# Minibinder mutations against a ribonuclease P protein

The target was the ribonuclease P protein component from Tsukamurella.

Target sequence: MLPARYRMSSSRDFATAIKGGRRVGRRSIVVHVMNPAQPAMAFETASPATASERVPGLVVSGNRSMPVVPAPRVGLIVSKAVGNAVARHAVARRLRAAAATLVDELDDGALVVIRALRTATDESSDELAAQLRSGLIKLGAL

Starting binder sequence: MDYESMSAEELEKRLESLVKEFRDKGGGWDVMEEFFEVYDILAEKRGEEAADEFLNKFIKAMFEYAERNQ

In silico complex, binder last:
């Protein structure tokens, strides 16, 4: 299953992934991704003056200029277009299983939202995982 | 509801009402899920550019909700 640390639950994260991210459709899903900021800009702005020890998730060590970003987060949108509550729960479970096979390959700070389309109920977990991987590769997140 | 039988204009009105509902209720995953159900059908009828007008309004409502519930 998808570990809790990778699960997206905040409205801000969903909005961020959908607003500022790229998206691609596959047979039975749409994938939204917001990639983390470019390293070159982060290097130039990570001066000692900006490396705060009080920021959650920030690792403070002998290297004060290296902030730590949170783990990737994956959120799901499974509407009634998919079917009844049983069908929606089954599709959501398969999508979480699909996401679990690849979240360790995502960059820290990545935000991924997966929207199930009407045909998602016809897909196995393996078929959804293949579509998810294909979409993430297209979007440069893998 | 049978959104696929609705006109594009009816779908647009529904999207606007869902934005309002999200704001009035202070959020709701069920409202967000229904928004995207209607959005996908409108995007099929008029293209993503036209449908994204309403998506941008919904995104703004989502950020407003997040700010109130920090």

All structures and binding effects described here were predicted by computation, not measured.

## Phe36Ala, Tyr39Leu and Leu55Phe

There was reason to expect that Phe36Ala, Tyr39Leu and Leu55Phe together made binding much weaker than in the starting design. Binder Phe36 had packed against target Ile18, Ile77 and Arg115, Tyr39 had hydrogen-bonded to target Arg23, and Leu55 had touched target Ile18. The mutant could not be placed reliably on the target, and no mutation could be singled out as the cause.

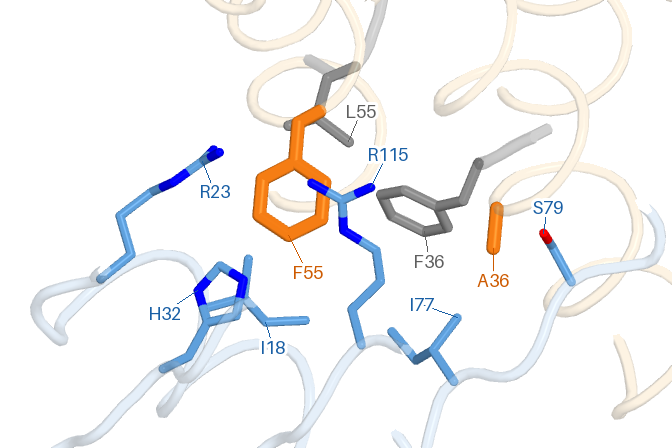
Phe36Ala and Leu55Phe near target Ile18, Ile77 and Arg115, with old side chains gray, new ones orange and target residues blue. Only one of the repeated predictions is pictured each time, with dashes for its possible hydrogen bonds; the text counts only contacts that most of the models share.

## Glu33Asp, Phe36Ser and Phe63Arg

Predicted binding after Glu33Asp, Phe36Ser and Phe63Arg was greatly reduced, again without a dependable pose. Binder Glu33, in helix 2, had formed a salt bridge with target Arg88, and Phe63, in helix 3, had rested on target Arg12, Ala15 and Lys19. Shortening the acid and replacing both rings with polar groups may each have contributed. The starting design remained the running best.

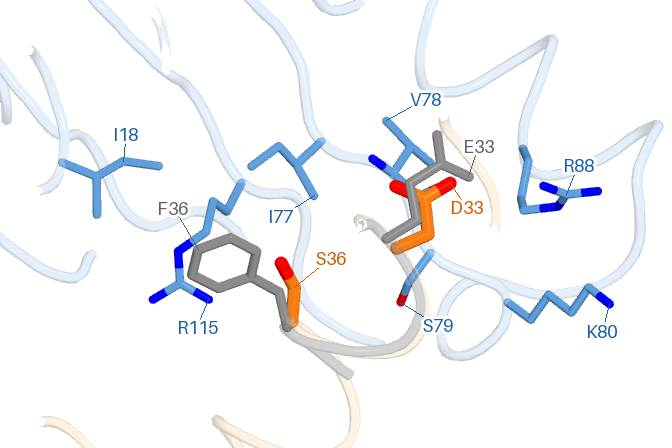
Phe36Ser and Glu33Asp, laid onto the earlier pose, near target Ile77, Arg88 and Arg115.

## Met62Ile

Against the running best, the Met62Ile mutant won on predicted affinity. In helix 3, binder Met62 had packed on target Phe14 and Ala15 and made a backbone hydrogen bond to target Ser11. Ile62 gave up that bond but packed against all three, perhaps because a branched, less flexible side chain fitted this patch better.

Binder Trp29 also gained packing on target Met8 and Ile77 and a hydrogen bond to the target's Leu76 backbone, while binder Met32, Phe36 and Tyr65 lost some contact. Met62Ile was carried forward.

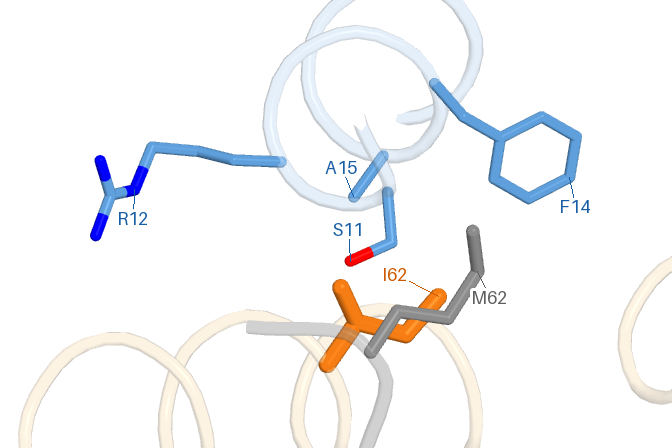
Met62Ile beside target Ser11, Arg12, Phe14 and Ala15.

## Glu33Ile

Glu33Ile was predicted to make the binder hold the target less well. In the running best, binder Glu33 lay along target Ile77, Val78 and Ser79, hydrogen-bonded to the Val78 backbone and paired with target Arg88. Isoleucine, which has no polar group in its side chain, kept only the Ser79 packing. Binder Tyr39 also lost its bond to target Arg23.

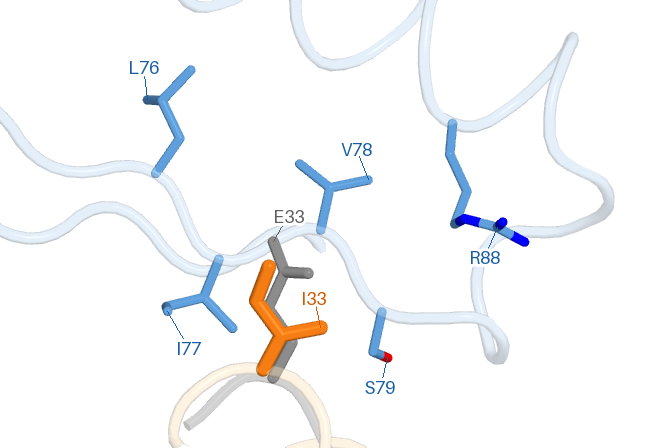
Glu33Ile near target Ile77, Val78, Ser79 and Arg88.

## Glu33Leu

There was reason to expect that Glu33Leu weakened binding sharply. Binder Leu33 touched only target Ile77, without glutamate's hydrogen bond or salt bridge. Binder Trp29 also lost its contacts with target Met8, Leu76 and Ile77. Hydrophobic bulk seemed a poor substitute for the carboxylate, and leucine may have disturbed its neighbors as well.

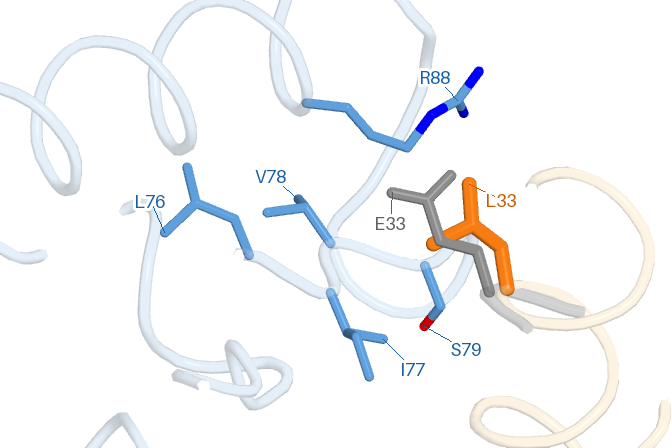
Glu33Leu near target Leu76, Ile77, Val78 and Arg88.

## Phe36Gln

Modelled binding after Phe36Gln fell steeply. Binder Phe36, in helix 2, had packed against target Phe14, Ile77 and Arg115, and with glutamine no reliable pose emerged. This mutation stood alone, which suggested that the patch needed a large nonpolar face that a flexible amide could not supply.

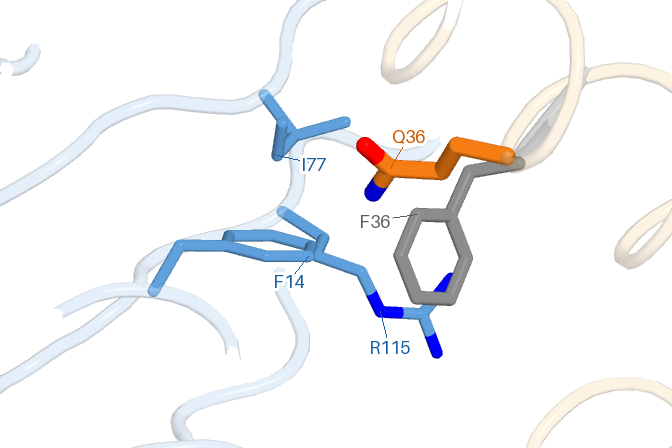
Phe36Gln, laid onto the earlier pose, near target Phe14, Ile77 and Arg115.

## Glu37Gln, Ile62Gln and Phe63Val

Against the running best, the mutant with Glu37Gln, Ile62Gln and Phe63Val lost heavily on predicted affinity, and its placement was uncertain. Binder Glu37 had only grazed target Ser79, Lys80 and Ala81, whereas Ile62 and Phe63 had covered much of the target helix between Ser11 and Lys19. Losing that nonpolar cover was a plausible cause, though the mutations were not separated.

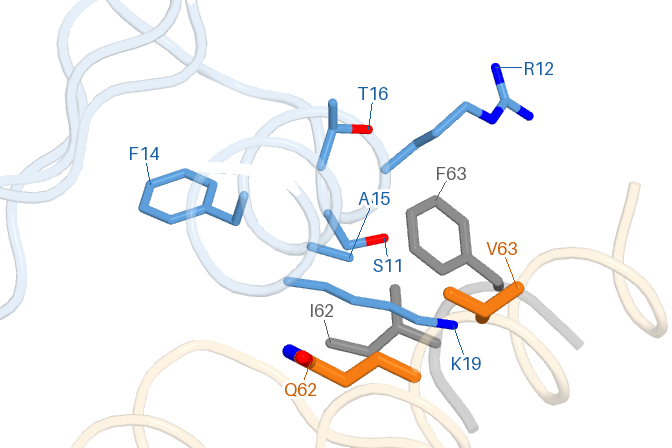
Ile62Gln and Phe63Val near target Ser11, Phe14, Ala15 and Lys19.

## Ile62Asn

Ile62Asn was predicted to make the binder bind far worse. Binder Asn62 kept the contact with target Ala15 but not those with Ser11 and Phe14, and binder Ile59 lost its own contact with Ala15. Since methionine had served here and isoleucine had done better, the position appeared to need a hydrophobic side chain able to reach target Phe14.

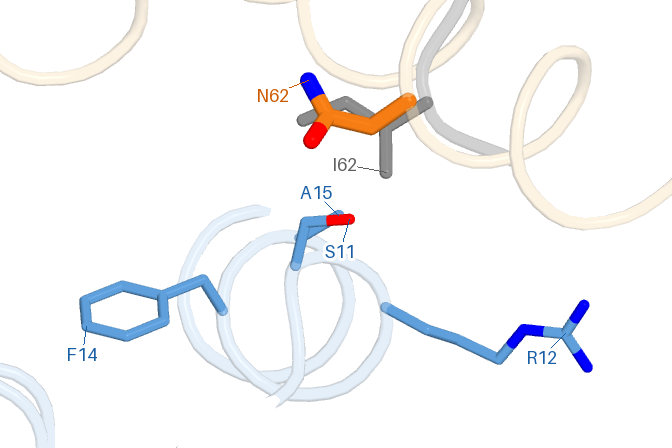
Ile62Asn beside target Ser11, Phe14 and Ala15.

## Glu48Tyr

There was reason to expect that Glu48Tyr made binding weaker. Binder Glu48, in helix 3, had formed a salt bridge with target Arg23, which Tyr48 merely brushed. An aromatic ring can stack on arginine, but here it apparently did not make up for the lost charge.

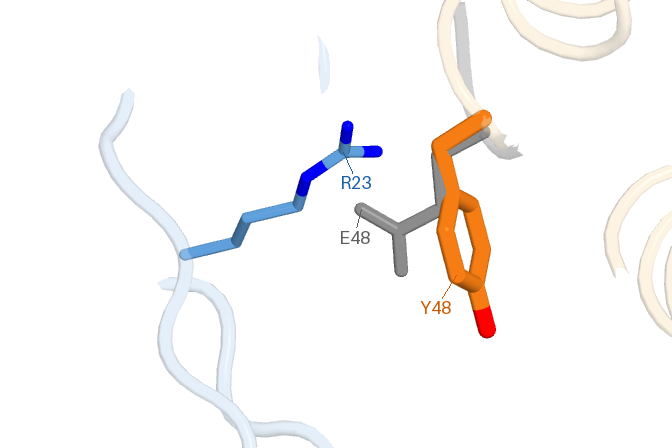
Glu48Tyr beside target Arg23.

## Glu33Ala

Predicted binding after Glu33Ala was reduced. Binder Ala33 kept only the packing on target Ser79, and binder Trp29 lost its hydrogen bond to the target's Leu76 backbone. With small and large nonpolar replacements all falling short, glutamate's bonds to target Val78 and Arg88 were the likeliest source of its advantage.

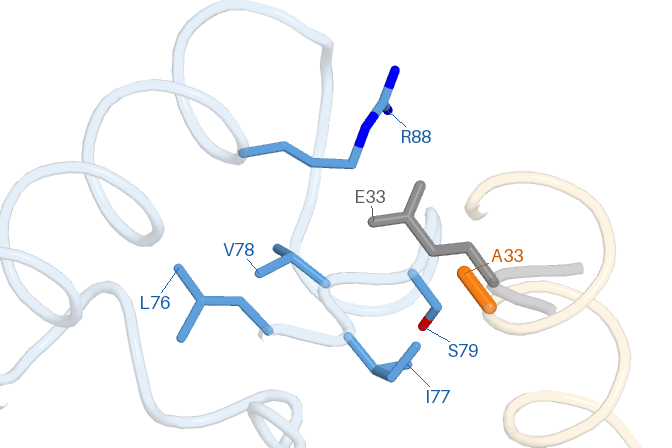
Glu33Ala near target Leu76, Val78, Ser79 and Arg88.

## Trp29Val

Against the running best, the Trp29Val mutant roughly tied on predicted affinity and was not kept. Binder Trp29, in helix 2, had touched target Met8, Ser9, Phe14 and Ile77 and hydrogen-bonded to the target's Leu76 backbone. Val29 touched only Phe14.

Binder Gly27 gained a backbone hydrogen bond to target Ser11, and binder Phe36 gained target Ile18, although both Phe36 and Ile62 lost target Phe14. These shifts did not clearly explain the tie, but the tryptophan seemed less essential than its broad footprint implied.

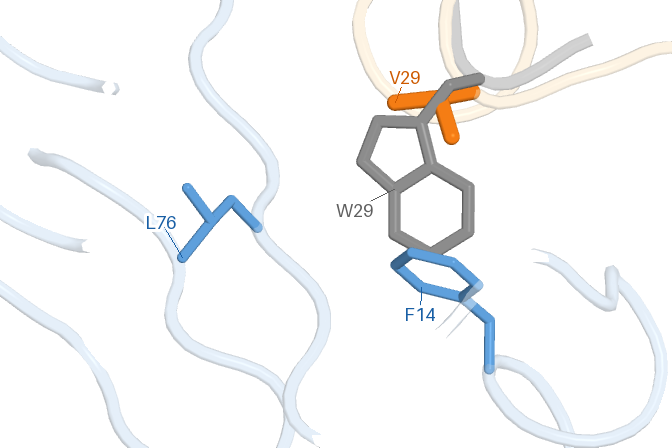
Trp29Val near target Phe14 and Leu76, with the old binder laid onto the new pose.

## Glu33Asp, Tyr39Leu and Glu48Trp

Together, Glu33Asp, Tyr39Leu and Glu48Trp were predicted to make binding far worse, and no trustworthy pose was found. Binder Tyr39 and Glu48 had both made polar bonds to target Arg23, which their nonpolar replacements could not reproduce. Asp33 kept its charge but may have been too short to span target Val78 and Arg88. Aspartate was never tried alone, so its share remained unknown.

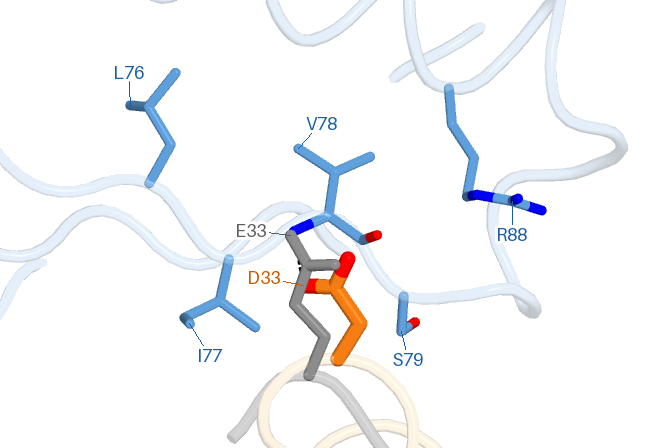
Glu33Asp near target Val78, Ser79 and Arg88.

## Met32Ile, Phe63Leu and Ala66His

There was reason to expect that Met32Ile, Phe63Leu and Ala66His together made binding stronger. Binder Ile32 kept methionine's packing on target Ser11 and Phe14 and added Ile77. Leu63 stayed on target Ala15 and Lys19 but gave up Arg12 and Thr16. Where Ala66 had scarcely reached target Arg12, His66 packed against it and hydrogen-bonded to target Ser11.

Binder Phe22 also met target Ser11 and Trp29 spread onto target Ser10 and Leu76, while Leu55 left target Ile18. Closer packing and the new hydrogen bond may both have helped, but no single mutation could be credited. All three joined Met62Ile in the running best.

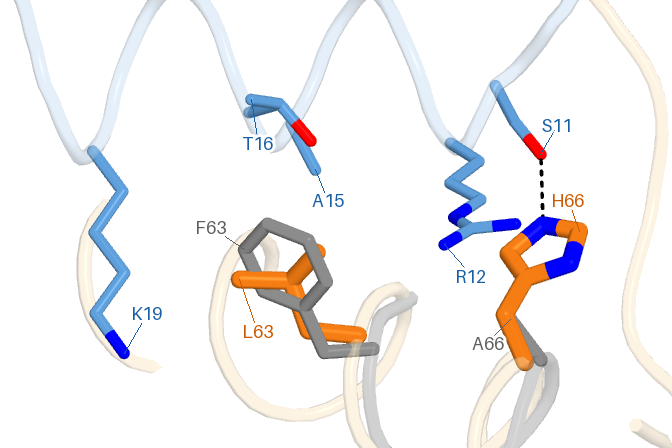
Phe63Leu and Ala66His near target Ser11, Arg12, Ala15 and Lys19.

## Ile32Phe, Glu37Gln and Arg68Ala

Computed binding after Ile32Phe, Glu37Gln and Arg68Ala was greatly reduced. Binder Phe32 touched the same target residues as isoleucine had, Gln37 loosened glutamate's contact with target Lys80, and position 68 had no lasting contact in either form. Binder Phe22 lost target Ser11, and Trp29 lost target Ser9 and Ser10. Crowding by the new ring or the loss of charge beside Lys80 may have mattered, but the contacts did not fully explain so large a drop.

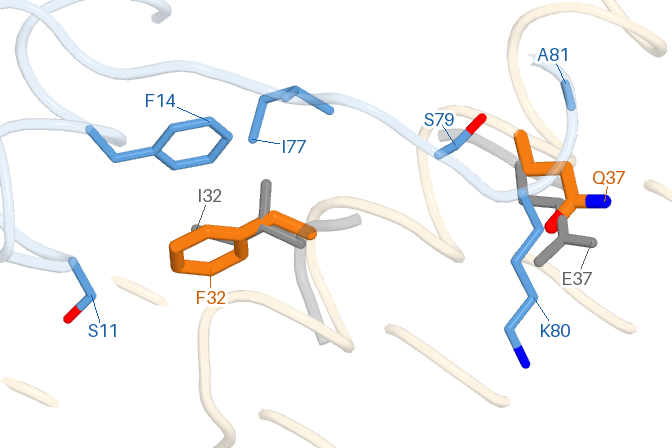
Ile32Phe and Glu37Gln near target Ser11, Phe14, Ile77 and Lys80.

## Tyr39Gln, Phe58Met and Leu63Met

Against the running best, the mutant with Tyr39Gln, Phe58Met and Leu63Met lost by a wide margin on predicted affinity. Binder Met58 did not maintain phenylalanine's packing on target Phe14, and Met63 kept target Ala15 but lost Lys19. Position 39 had only marginal contact before and after. The salt bridges from binder Glu33 to target Arg88 and from binder Glu48 to target Arg23 also disappeared, suggesting that the whole interface had loosened.

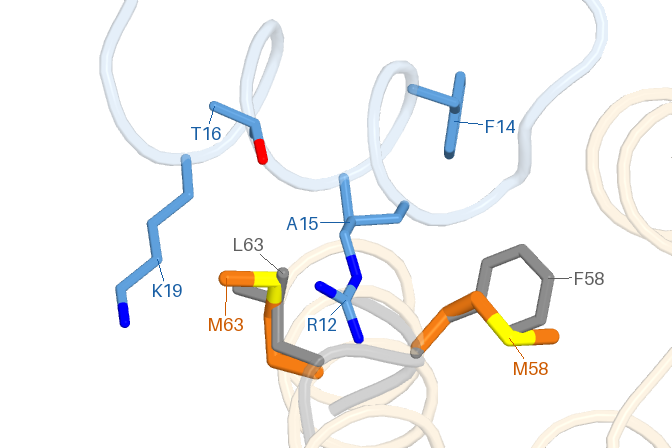
Leu63Met and Phe58Met near target Phe14, Ala15 and Lys19.

## Ile32Ala, Phe36Ala and Asp52Tyr

Ile32Ala, Phe36Ala and Asp52Tyr were predicted to leave a much poorer binder, with no dependable pose. Binder Ile32 and Phe36 had both covered target Phe14 and Ile77, and Asp52 had formed a salt bridge with target Arg23. Removing central nonpolar bulk along with a charge pair probably left too little to anchor the binder.

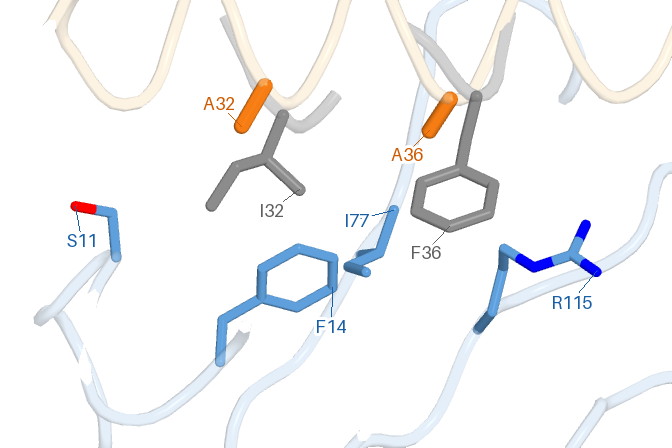
Phe36Ala and Ile32Ala, laid onto the earlier pose, near target Phe14, Ile77 and Arg115.

## Phe22Gln, Trp29Phe and Phe36Val

There was reason to expect that Phe22Gln, Trp29Phe and Phe36Val together weakened binding greatly. Binder Gln22, in helix 1, lost the packing on target Ser11. Phe29 kept target Met8, Ser10 and Ile77 but lacked tryptophan's hydrogen bond. Binder positions 29, 36 and 58 all lost target Phe14, and binder Glu33 lost its salt bridge to target Arg88. Valine had been tolerated at position 29 in an earlier background, so the other mutations may have mattered more.

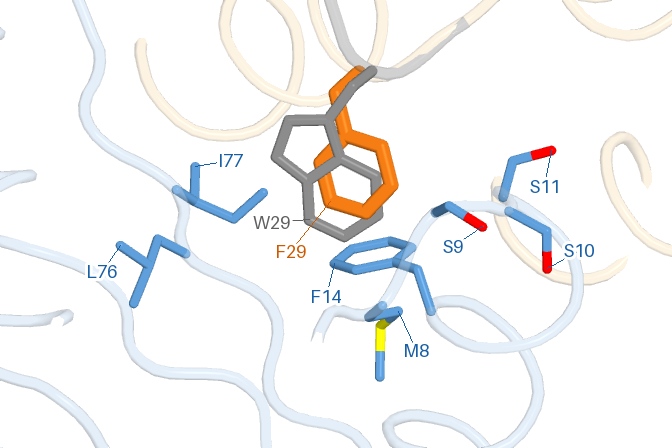
Trp29Phe near target Met8, Ser10, Phe14, Leu76 and Ile77.

## The resulting design

The best design overall carried Met32Ile, Met62Ile, Phe63Leu and Ala66His. It was predicted to bind far better than the starting design, with a confidently modelled interface.

Final binder sequence: MDYESMSAEELEKRLESLVKEFRDKGGGWDVIEEFFEVYDILAEKRGEEAADEFLNKFIKAILEYHERNQ

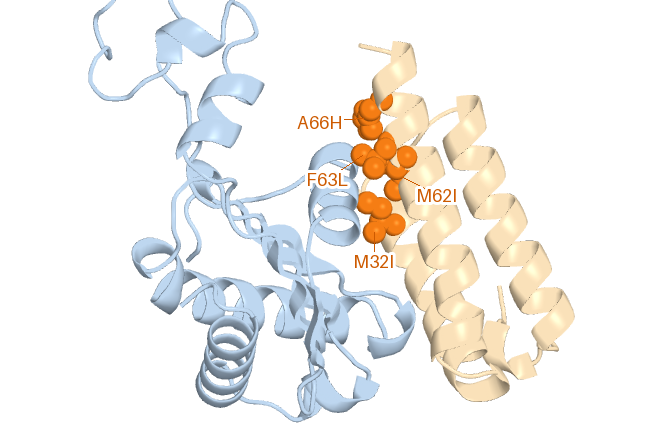
The final complex, with the target pale blue, the binder pale orange and side chains that differ from the start as orange spheres.

## What this target wants from a binder

The predictions favored a hydrophobic center over target Phe14, Ala15 and Ile77. The clearest evidence was for phenylalanine at binder position 36 and isoleucine at 62, where single polar replacements were very costly. Ile32, Phe58, Ile59 and Leu63 completed that surface, and His66 bonded to target Ser11, though none was tested alone. Binder Trp29 made broad contact but seemed replaceable in the one background where it was changed alone.

Around that center, the predictions favored acidic side chains facing the target's arginines, particularly binder Glu33 for target Arg88 and the Val78 backbone, and binder Glu48 for target Arg23. Binder Asp52 also paired with target Arg23, Asp40 with target Arg115, and Glu4 and Glu44 with target Arg118, but their individual worth was not established. The changes to avoid, on these predictions, were making the center polar, stripping its bulk, and trading the acids at binder positions 33 and 48 for uncharged side chains.